The binder covered a largely helical patch on an RNA-binding protein from Bacteroidota, where basic side chains lay among exposed aromatic rings and the adjoining loops added acidic and hydrophobic groups. All structures and binding effects described here were computational predictions, not measurements.

Target sequence: MRLMVSSLPADFDKYALQRLFSPFGWVSFAKVYYDPITMRSTRKGLVEMEDPAQARAAMEALQGRMLGQNPLKIKEAKEKQ

Starting antibody Fv: VH: QVQLQESGAEVMKPGASVKISCKATGYTITRGSMEWVKQRPGHGLEWIGEILVKEGDTYYNEKFKGKATFTADTSSNTAYMQLSSLTSEDSAVYYCARTDYPDGYWGQGTTLTVSS VL: DIELTQSPATLSVTPGDSVSLSCRASQSVLNLLHWYQQKSHESPRLLIKYGSESASGIPSRFSGSGSGTDFTLSINSVETEDFGMYFCQQLLYSPLTFGGGTKLEIK

Binder residues are marked HC (heavy chain) or LC (light chain), and unmarked residues belong to the target. Numbering is sequential along each chain. Each mutant was made from the baseline, the best design up to that point.

## Mutant 1

HC Arg31Ile replaced an arginine that lay against the target's Trp26 and formed a salt bridge with Glu50, while LC Ser94Tyr replaced a serine touching Tyr15. According to the prediction, this mutant bound far worse than the baseline. No reliable pose emerged. The lost charge pair or crowding by the new ring could have been responsible.

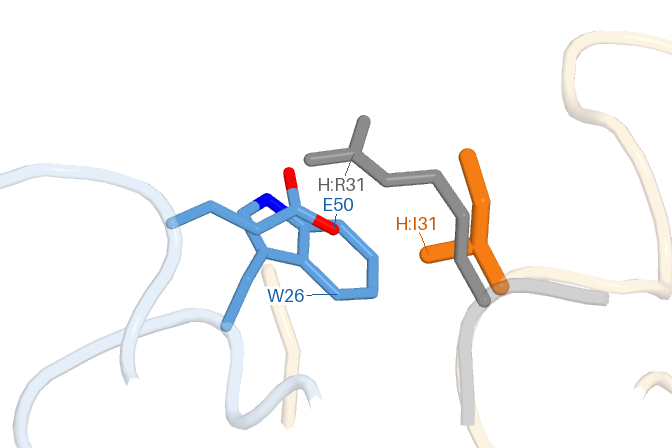
HC Arg31Ile is laid onto the earlier pose near Trp26 and Glu50, with the old side chain gray, the new one orange and target residues blue. These views use one predicted model apiece and draw its polar contacts as dashes; the discussion ignores those that don't recur across predictions.

## Mutant 2

HC Tyr101Leu removed a tyrosine that covered Phe24, Gly25 and Trp26 and hydrogen-bonded to Gln54. LC Tyr93Ile removed another, which met Phe12 and bonded to Asp11. The computed verdict was a probable impairment. The leucine made no lasting contact, and the isoleucine only grazed Asp11, Phe12 and Ala16. Aliphatic side chains apparently could not replace a broad ring tipped with a hydroxyl.

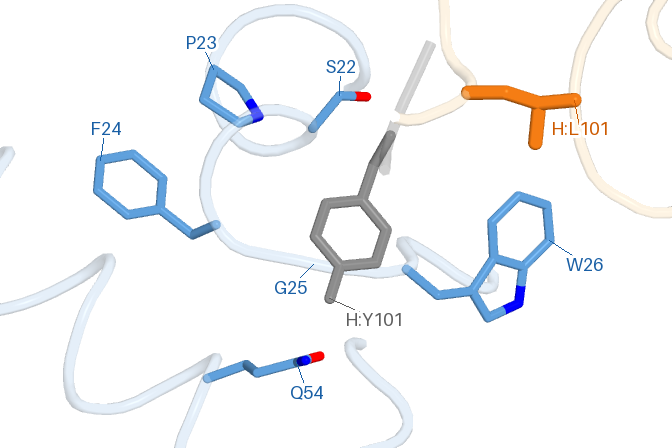
HC Tyr101Leu is shown with Phe24, Gly25, Trp26 and Gln54.

## Mutant 3

HC Arg98Ile changed a residue resting on Trp26, and LC Leu92Asp one resting on Phe12 and Ala16. With these edits, the binder was expected to bind far less avidly. It could not be placed with confidence. Burying a carboxylate against nonpolar groups is costly, although losing the arginine may also have mattered.

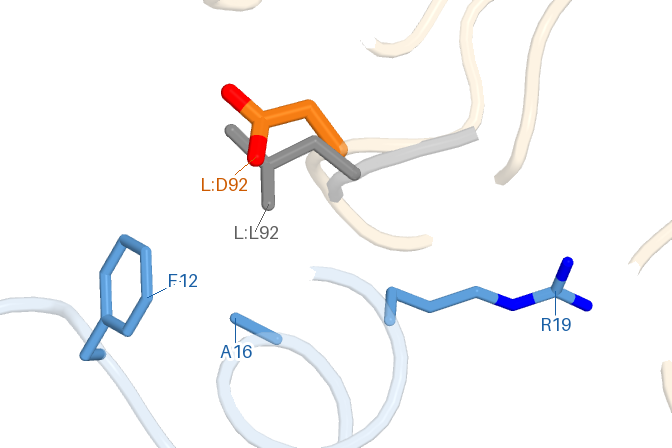
LC Leu92Asp is laid onto the earlier pose beside Phe12, Ala16 and Arg19.

## Mutant 4

In the third hypervariable loop of each chain, HC Pro102Leu replaced a contact with Trp26 and LC Ser94Asn a contact with Tyr15. Our model suggested that the pair enhanced recognition, and this mutant became the baseline.

HC Leu102 had no stable partner, but LC Asn94 hydrogen-bonded to Arg19. LC Leu96 shifted from Tyr15 to Arg19, HC Leu52 met Tyr15, and HC Glu50 lost its hydrogen bond to that tyrosine. An amide oxygen is a good acceptor for arginine, which may explain the gain, though neither edit was tested alone.

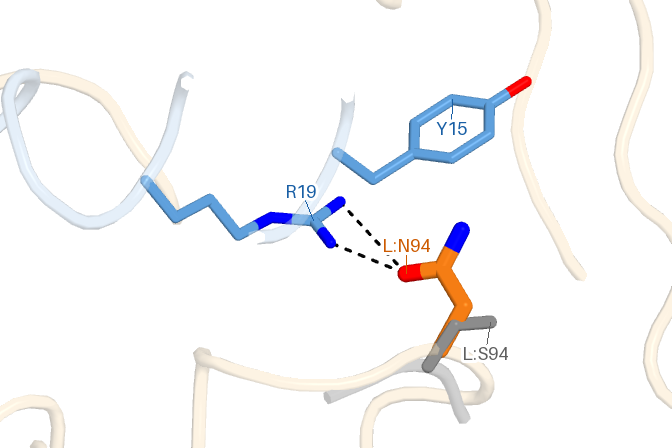
LC Ser94Asn is shown with Tyr15 and Arg19.

## Mutant 5

HC Ser33Ala and HC Glu55Asp altered residues with no persistent contact in the new baseline. In the prediction, these edits left binding about as it was, and they were not kept. Neither new residue engaged the target, which may explain the indifference, although LC Tyr93 stopped leaning on Asp11.

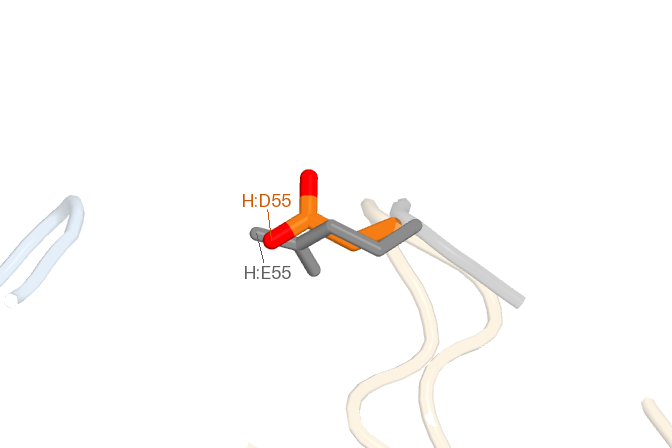
HC Glu55Asp is shown with no target residue near enough to draw.

## Mutant 6

LC Leu30Ser replaced the leucine against Leu67, and LC Leu32Ile the one against Arg19 and Pro23. The mutant was predicted to bind much worse than the baseline. Its pose was uncertain. Serine offers little hydrophobic surface and isoleucine branches closer to the backbone, so either could have spoiled the fit.

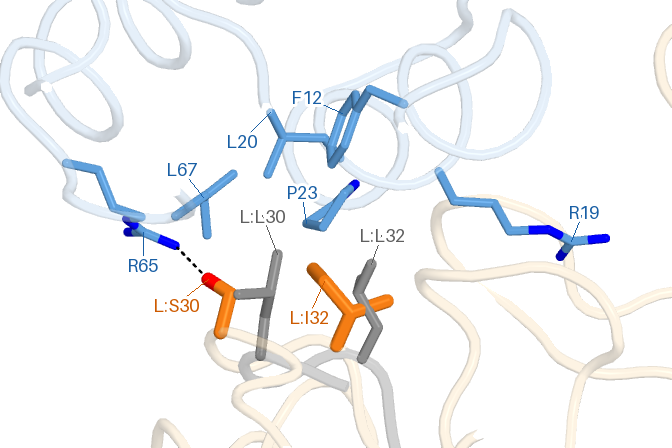
LC Leu32Ile and LC Leu30Ser appear with Arg19, Pro23 and Leu67.

## Mutant 7

HC Gly32Gln added a side chain where glycine had brushed Trp26. HC Glu50Trp replaced an acid that touched Tyr15 and formed a salt bridge with Arg19. The predicted effect was a severe impairment. The glutamine found no partner, the tryptophan met Tyr15 without the salt bridge, and HC Arg31 left Trp26. Depriving Arg19 of a countercharge plausibly outweighed new light-chain contacts with Leu20 and Asp13.

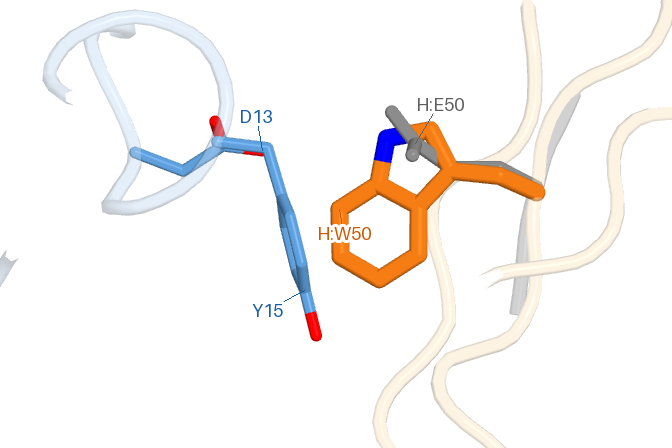
HC Glu50Trp appears near Asp13 and Tyr15, with the old binder laid onto the new pose.

## Mutant 8

HC Asp100Ser removed an acid lightly touching Gln18, Arg19 and Ser22, while LC Leu92His replaced the leucine on Phe12. With both, the binder was expected to hold the target far more weakly. No dependable pose was found. Less negative charge near Arg19, or a polar ring against Phe12, may have been the cause.

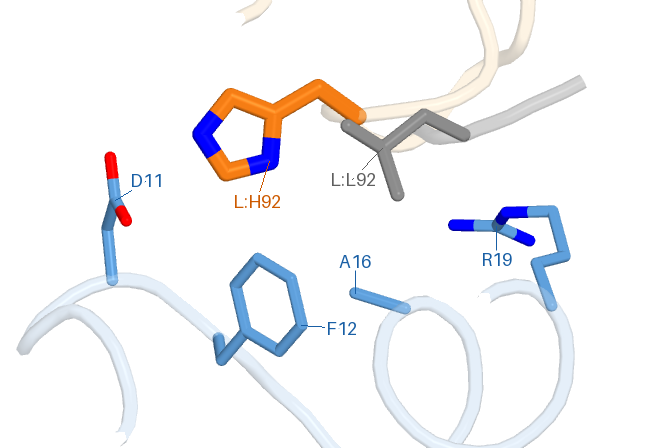
LC Leu92His is shown with Asp11, Phe12, Ala16 and Arg19.

## Mutant 9

LC Tyr50Phe took the hydroxyl from a ring lying on Pro23, and LC Tyr93Gly deleted the side chain covering Asp11 and Phe12. Modelling suggested that these edits greatly hindered recognition. The complex remained poorly defined. Glycine sacrificed packing surface and probably loosened its loop, but a role for the missing hydroxyl could not be excluded.

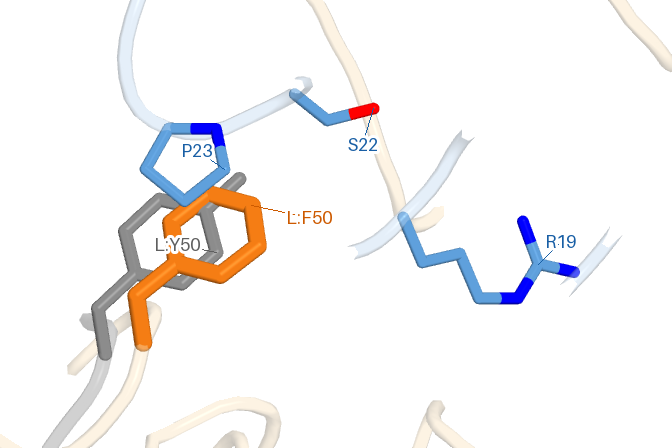
LC Tyr50Phe appears beside Arg19, Ser22 and Pro23.

## Mutant 10

HC Tyr59Phe altered a ring that skimmed Tyr15, and HC Leu102Lys a residue with no regular contact. Together they sharply weakened predicted binding. There was no trustworthy pose, and the earlier contacts did not explain so large a loss. An added positive charge may have suited this partly basic surface poorly.

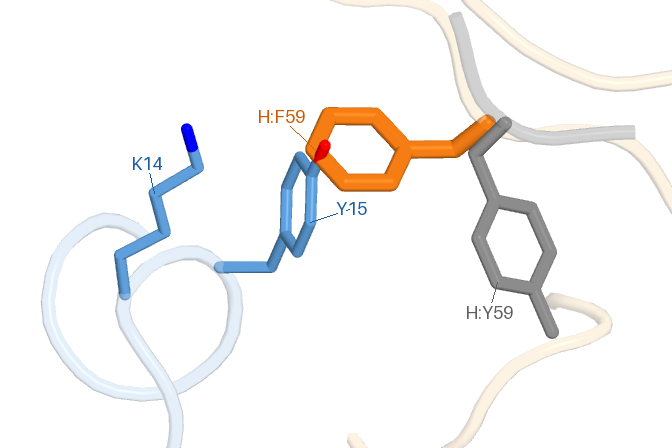
HC Tyr59Phe is laid onto the earlier pose near Lys14 and Tyr15.

## Mutant 11

LC Leu30Phe and LC Leu92Arg enlarged the residues touching Leu67 and Phe12, respectively. According to the prediction, the mutant bound far worse than the baseline. Yet the phenylalanine reached both Phe12 and Leu67, and the arginine lay on Phe12 and formed a salt bridge with Asp11. Meanwhile LC Leu32 lost Pro23 and LC Tyr93 lost Phe12, suggesting that the larger side chains gained contacts at their neighbors' expense.

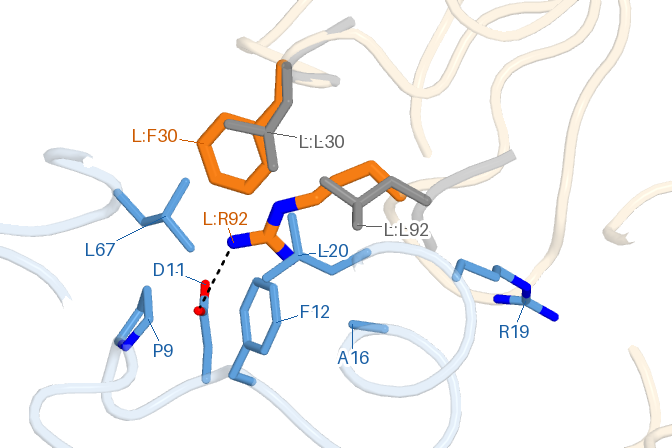
LC Leu92Arg and LC Leu30Phe are shown with Asp11, Phe12 and Leu67.

## Mutant 12

HC Asp57Ala removed the acid paired with Lys14, and LC Leu92Pro replaced the leucine on Phe12. The calculation pointed to a large impairment. The binder had no convincing placement. Alanine cannot form the salt bridge, and proline may have distorted a loop central to the interface.

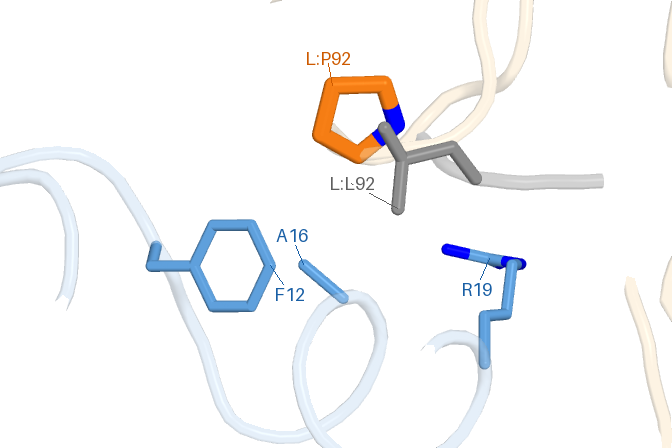
LC Leu92Pro appears with Phe12, Ala16 and Arg19.

## Mutant 13

HC Gly32Met changed the glycine grazing Trp26, and HC Asp100Lys reversed a charge at the fringe of Gln18, Arg19 and Ser22. With these edits, the binder was expected to bind less avidly. Methionine settled against Trp26 and lysine against Arg19, where repulsion between like charges probably outweighed the added packing.

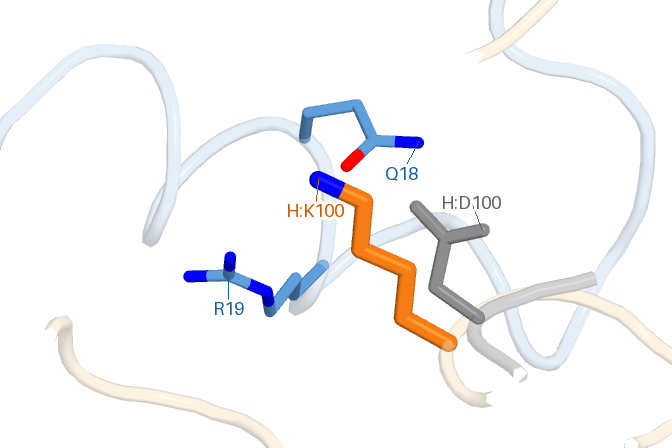
HC Asp100Lys is shown beside Gln18 and Arg19.

## Mutant 14

LC Leu30Thr shortened the residue on Leu67, and LC Asn94Pro removed the amide bonded to Arg19. Our model suggested that the pair hindered recognition. The binder adopted a different pose, with threonine on Pro9 and proline on Tyr15. Those contacts presumably failed to repay the ones given up, though the shift obscured each edit's share.

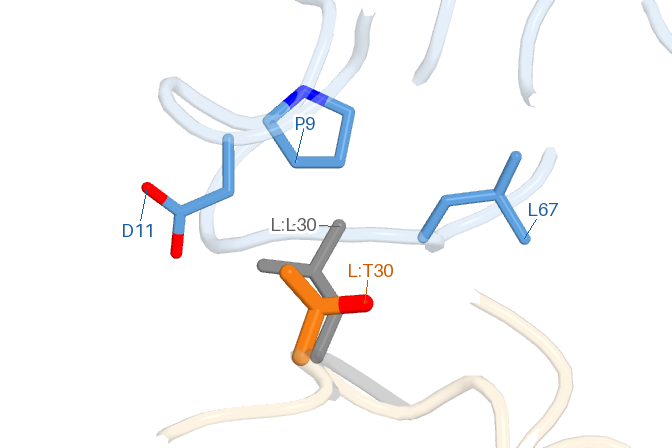
LC Leu30Thr appears with Pro9, Asp11 and Leu67, the old binder laid onto the new pose.

## Mutant 15

HC Ser33Ala, at a position without steady contact, was now paired with HC Leu52Asn, which replaced a leucine on Tyr15. These edits strengthened predicted binding, and both entered the baseline. Neither new residue held on to the target, so the contacts did not explain the gain. The alanine had earlier been part of a neutral pair, which hinted at the asparagine without isolating it.

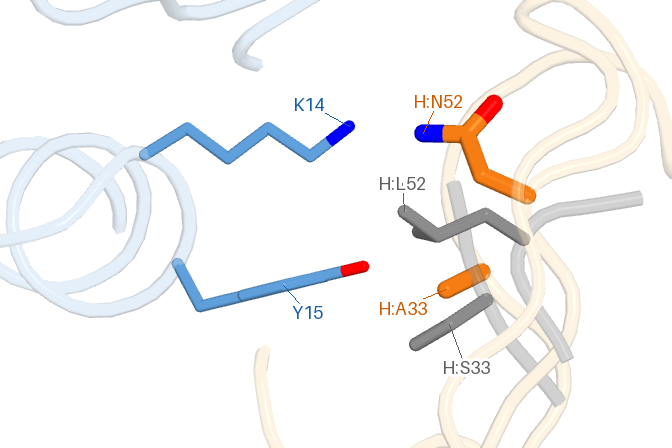
HC Leu52Asn and HC Ser33Ala are shown with Lys14 and Tyr15.

## Mutant 16

HC Tyr59Glu replaced a ring now resting on Tyr15. LC Tyr93Asn replaced one that lay over Asp11 and Phe12 and hydrogen-bonded to the former. The mutant was predicted to bind far worse than the baseline. No pose was secure, but the smaller polar residues probably lacked the surface needed to cover the target's rings.

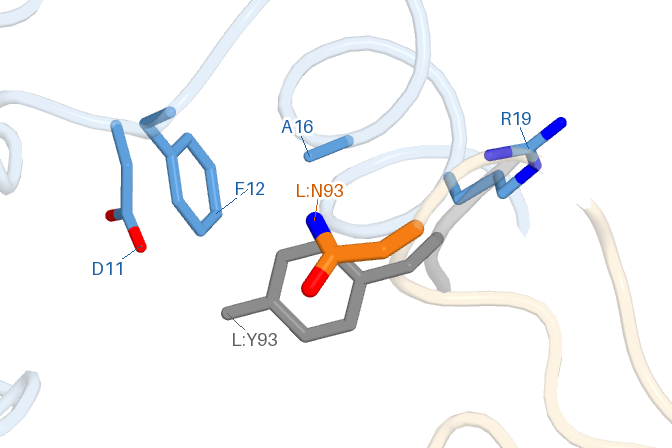
LC Tyr93Asn appears with Asp11, Phe12, Ala16 and Arg19.

## Mutant 17

HC Thr30Phe changed a residue with no settled partner, and LC Leu96Tyr enlarged one against Arg19. The computed outcome was a major impairment. The phenylalanine stayed unengaged, while the tyrosine still touched Arg19. That arginine gained a salt bridge from HC Glu35 but lost its hydrogen bond with LC Asn94, and both LC Asn94 and HC Glu50 came away from Tyr15. The larger ring may have disturbed a closely fitted network.

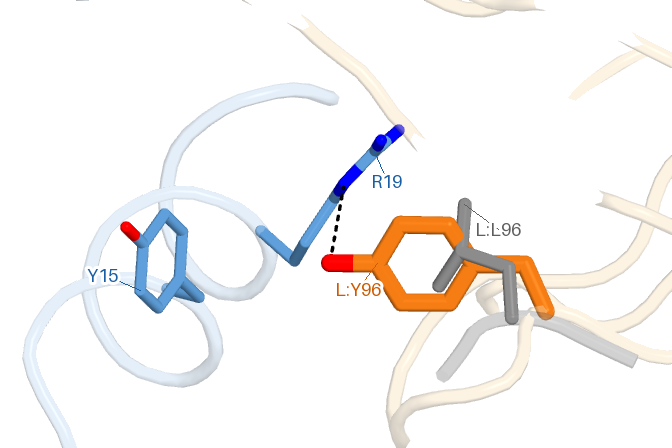
LC Leu96Tyr is shown with Tyr15 and Arg19.

## Mutant 18

HC Val53Pro replaced a valine lacking stable contact, and HC Glu55Asp shortened an acid that now brushed Ser28 and Phe29. With these edits, the binder was expected to bind more avidly, and both were kept. Neither new residue engaged the target, but nearby HC Asp57 gained a hydrogen bond to Tyr15, while HC Glu50 no longer rested on that ring. Proline may have steadied the loop in a useful shape, although its effect was not separated from the aspartate's.

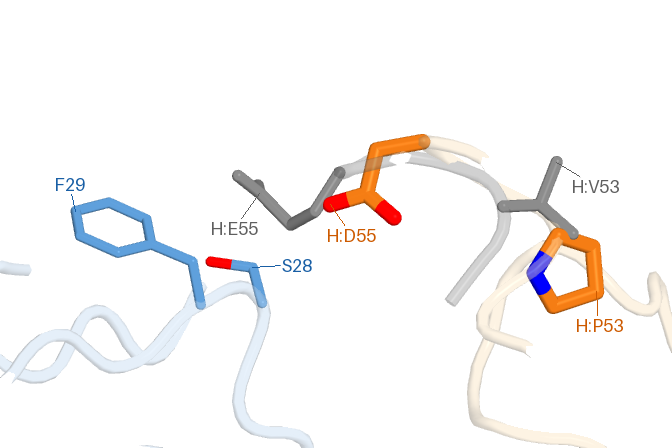
HC Glu55Asp and HC Val53Pro appear with Ser28 and Phe29.

## The resulting design

Mutant 18 was the best overall, with a confidently modelled interface and far better predicted binding than the start. It carried HC Ser33Ala, HC Leu52Asn, HC Val53Pro, HC Glu55Asp, HC Pro102Leu and LC Ser94Asn.

Final sequence: VH: QVQLQESGAEVMKPGASVKISCKATGYTITRGAMEWVKQRPGHGLEWIGEINPKDGDTYYNEKFKGKATFTADTSSNTAYMQLSSLTSEDSAVYYCARTDYLDGYWGQGTTLTVSS VL: DIELTQSPATLSVTPGDSVSLSCRASQSVLNLLHWYQQKSHESPRLLIKYGSESASGIPSRFSGSGSGTDFTLSINSVETEDFGMYFCQQLLYNPLTFGGGTKLEIK

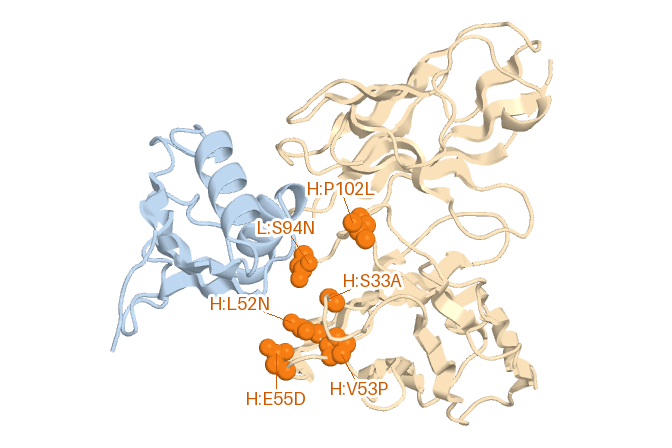
The whole final complex is shown with the target pale blue, the binder pale orange and the side chains that differ from the start as orange spheres.

Because edits came in pairs, preferences at single positions remained inferences. Around the target's Lys14, Gln18 and Arg19, the predictions favored acids and hydrogen-bond acceptors: HC Asp57 for Lys14, HC Asp100 for Gln18, and HC Glu50, LC Asn94 and the backbone of LC Leu91 for Arg19.

For packing, they favored tyrosines and leucines. HC Tyr59 met Tyr15, LC Tyr50 met Pro23, and LC Tyr93 covered Asp11 and Phe12. LC Leu30 lay on Leu67, LC Leu32 on Arg19 and Pro23, LC Leu92 on Phe12 and Ala16, and LC Leu96 on Arg19. The long side chain of HC Arg31 covered Trp26.

The predictions disfavored removing the acids, adding positive charge near Arg19, stripping away the aromatic rings, and exchanging the light chain's contact leucines for polar or bulkier residues. They favored keeping that core intact, offering Arg19 an amide, and adjusting heavy-chain loop residues at the margin of the interface.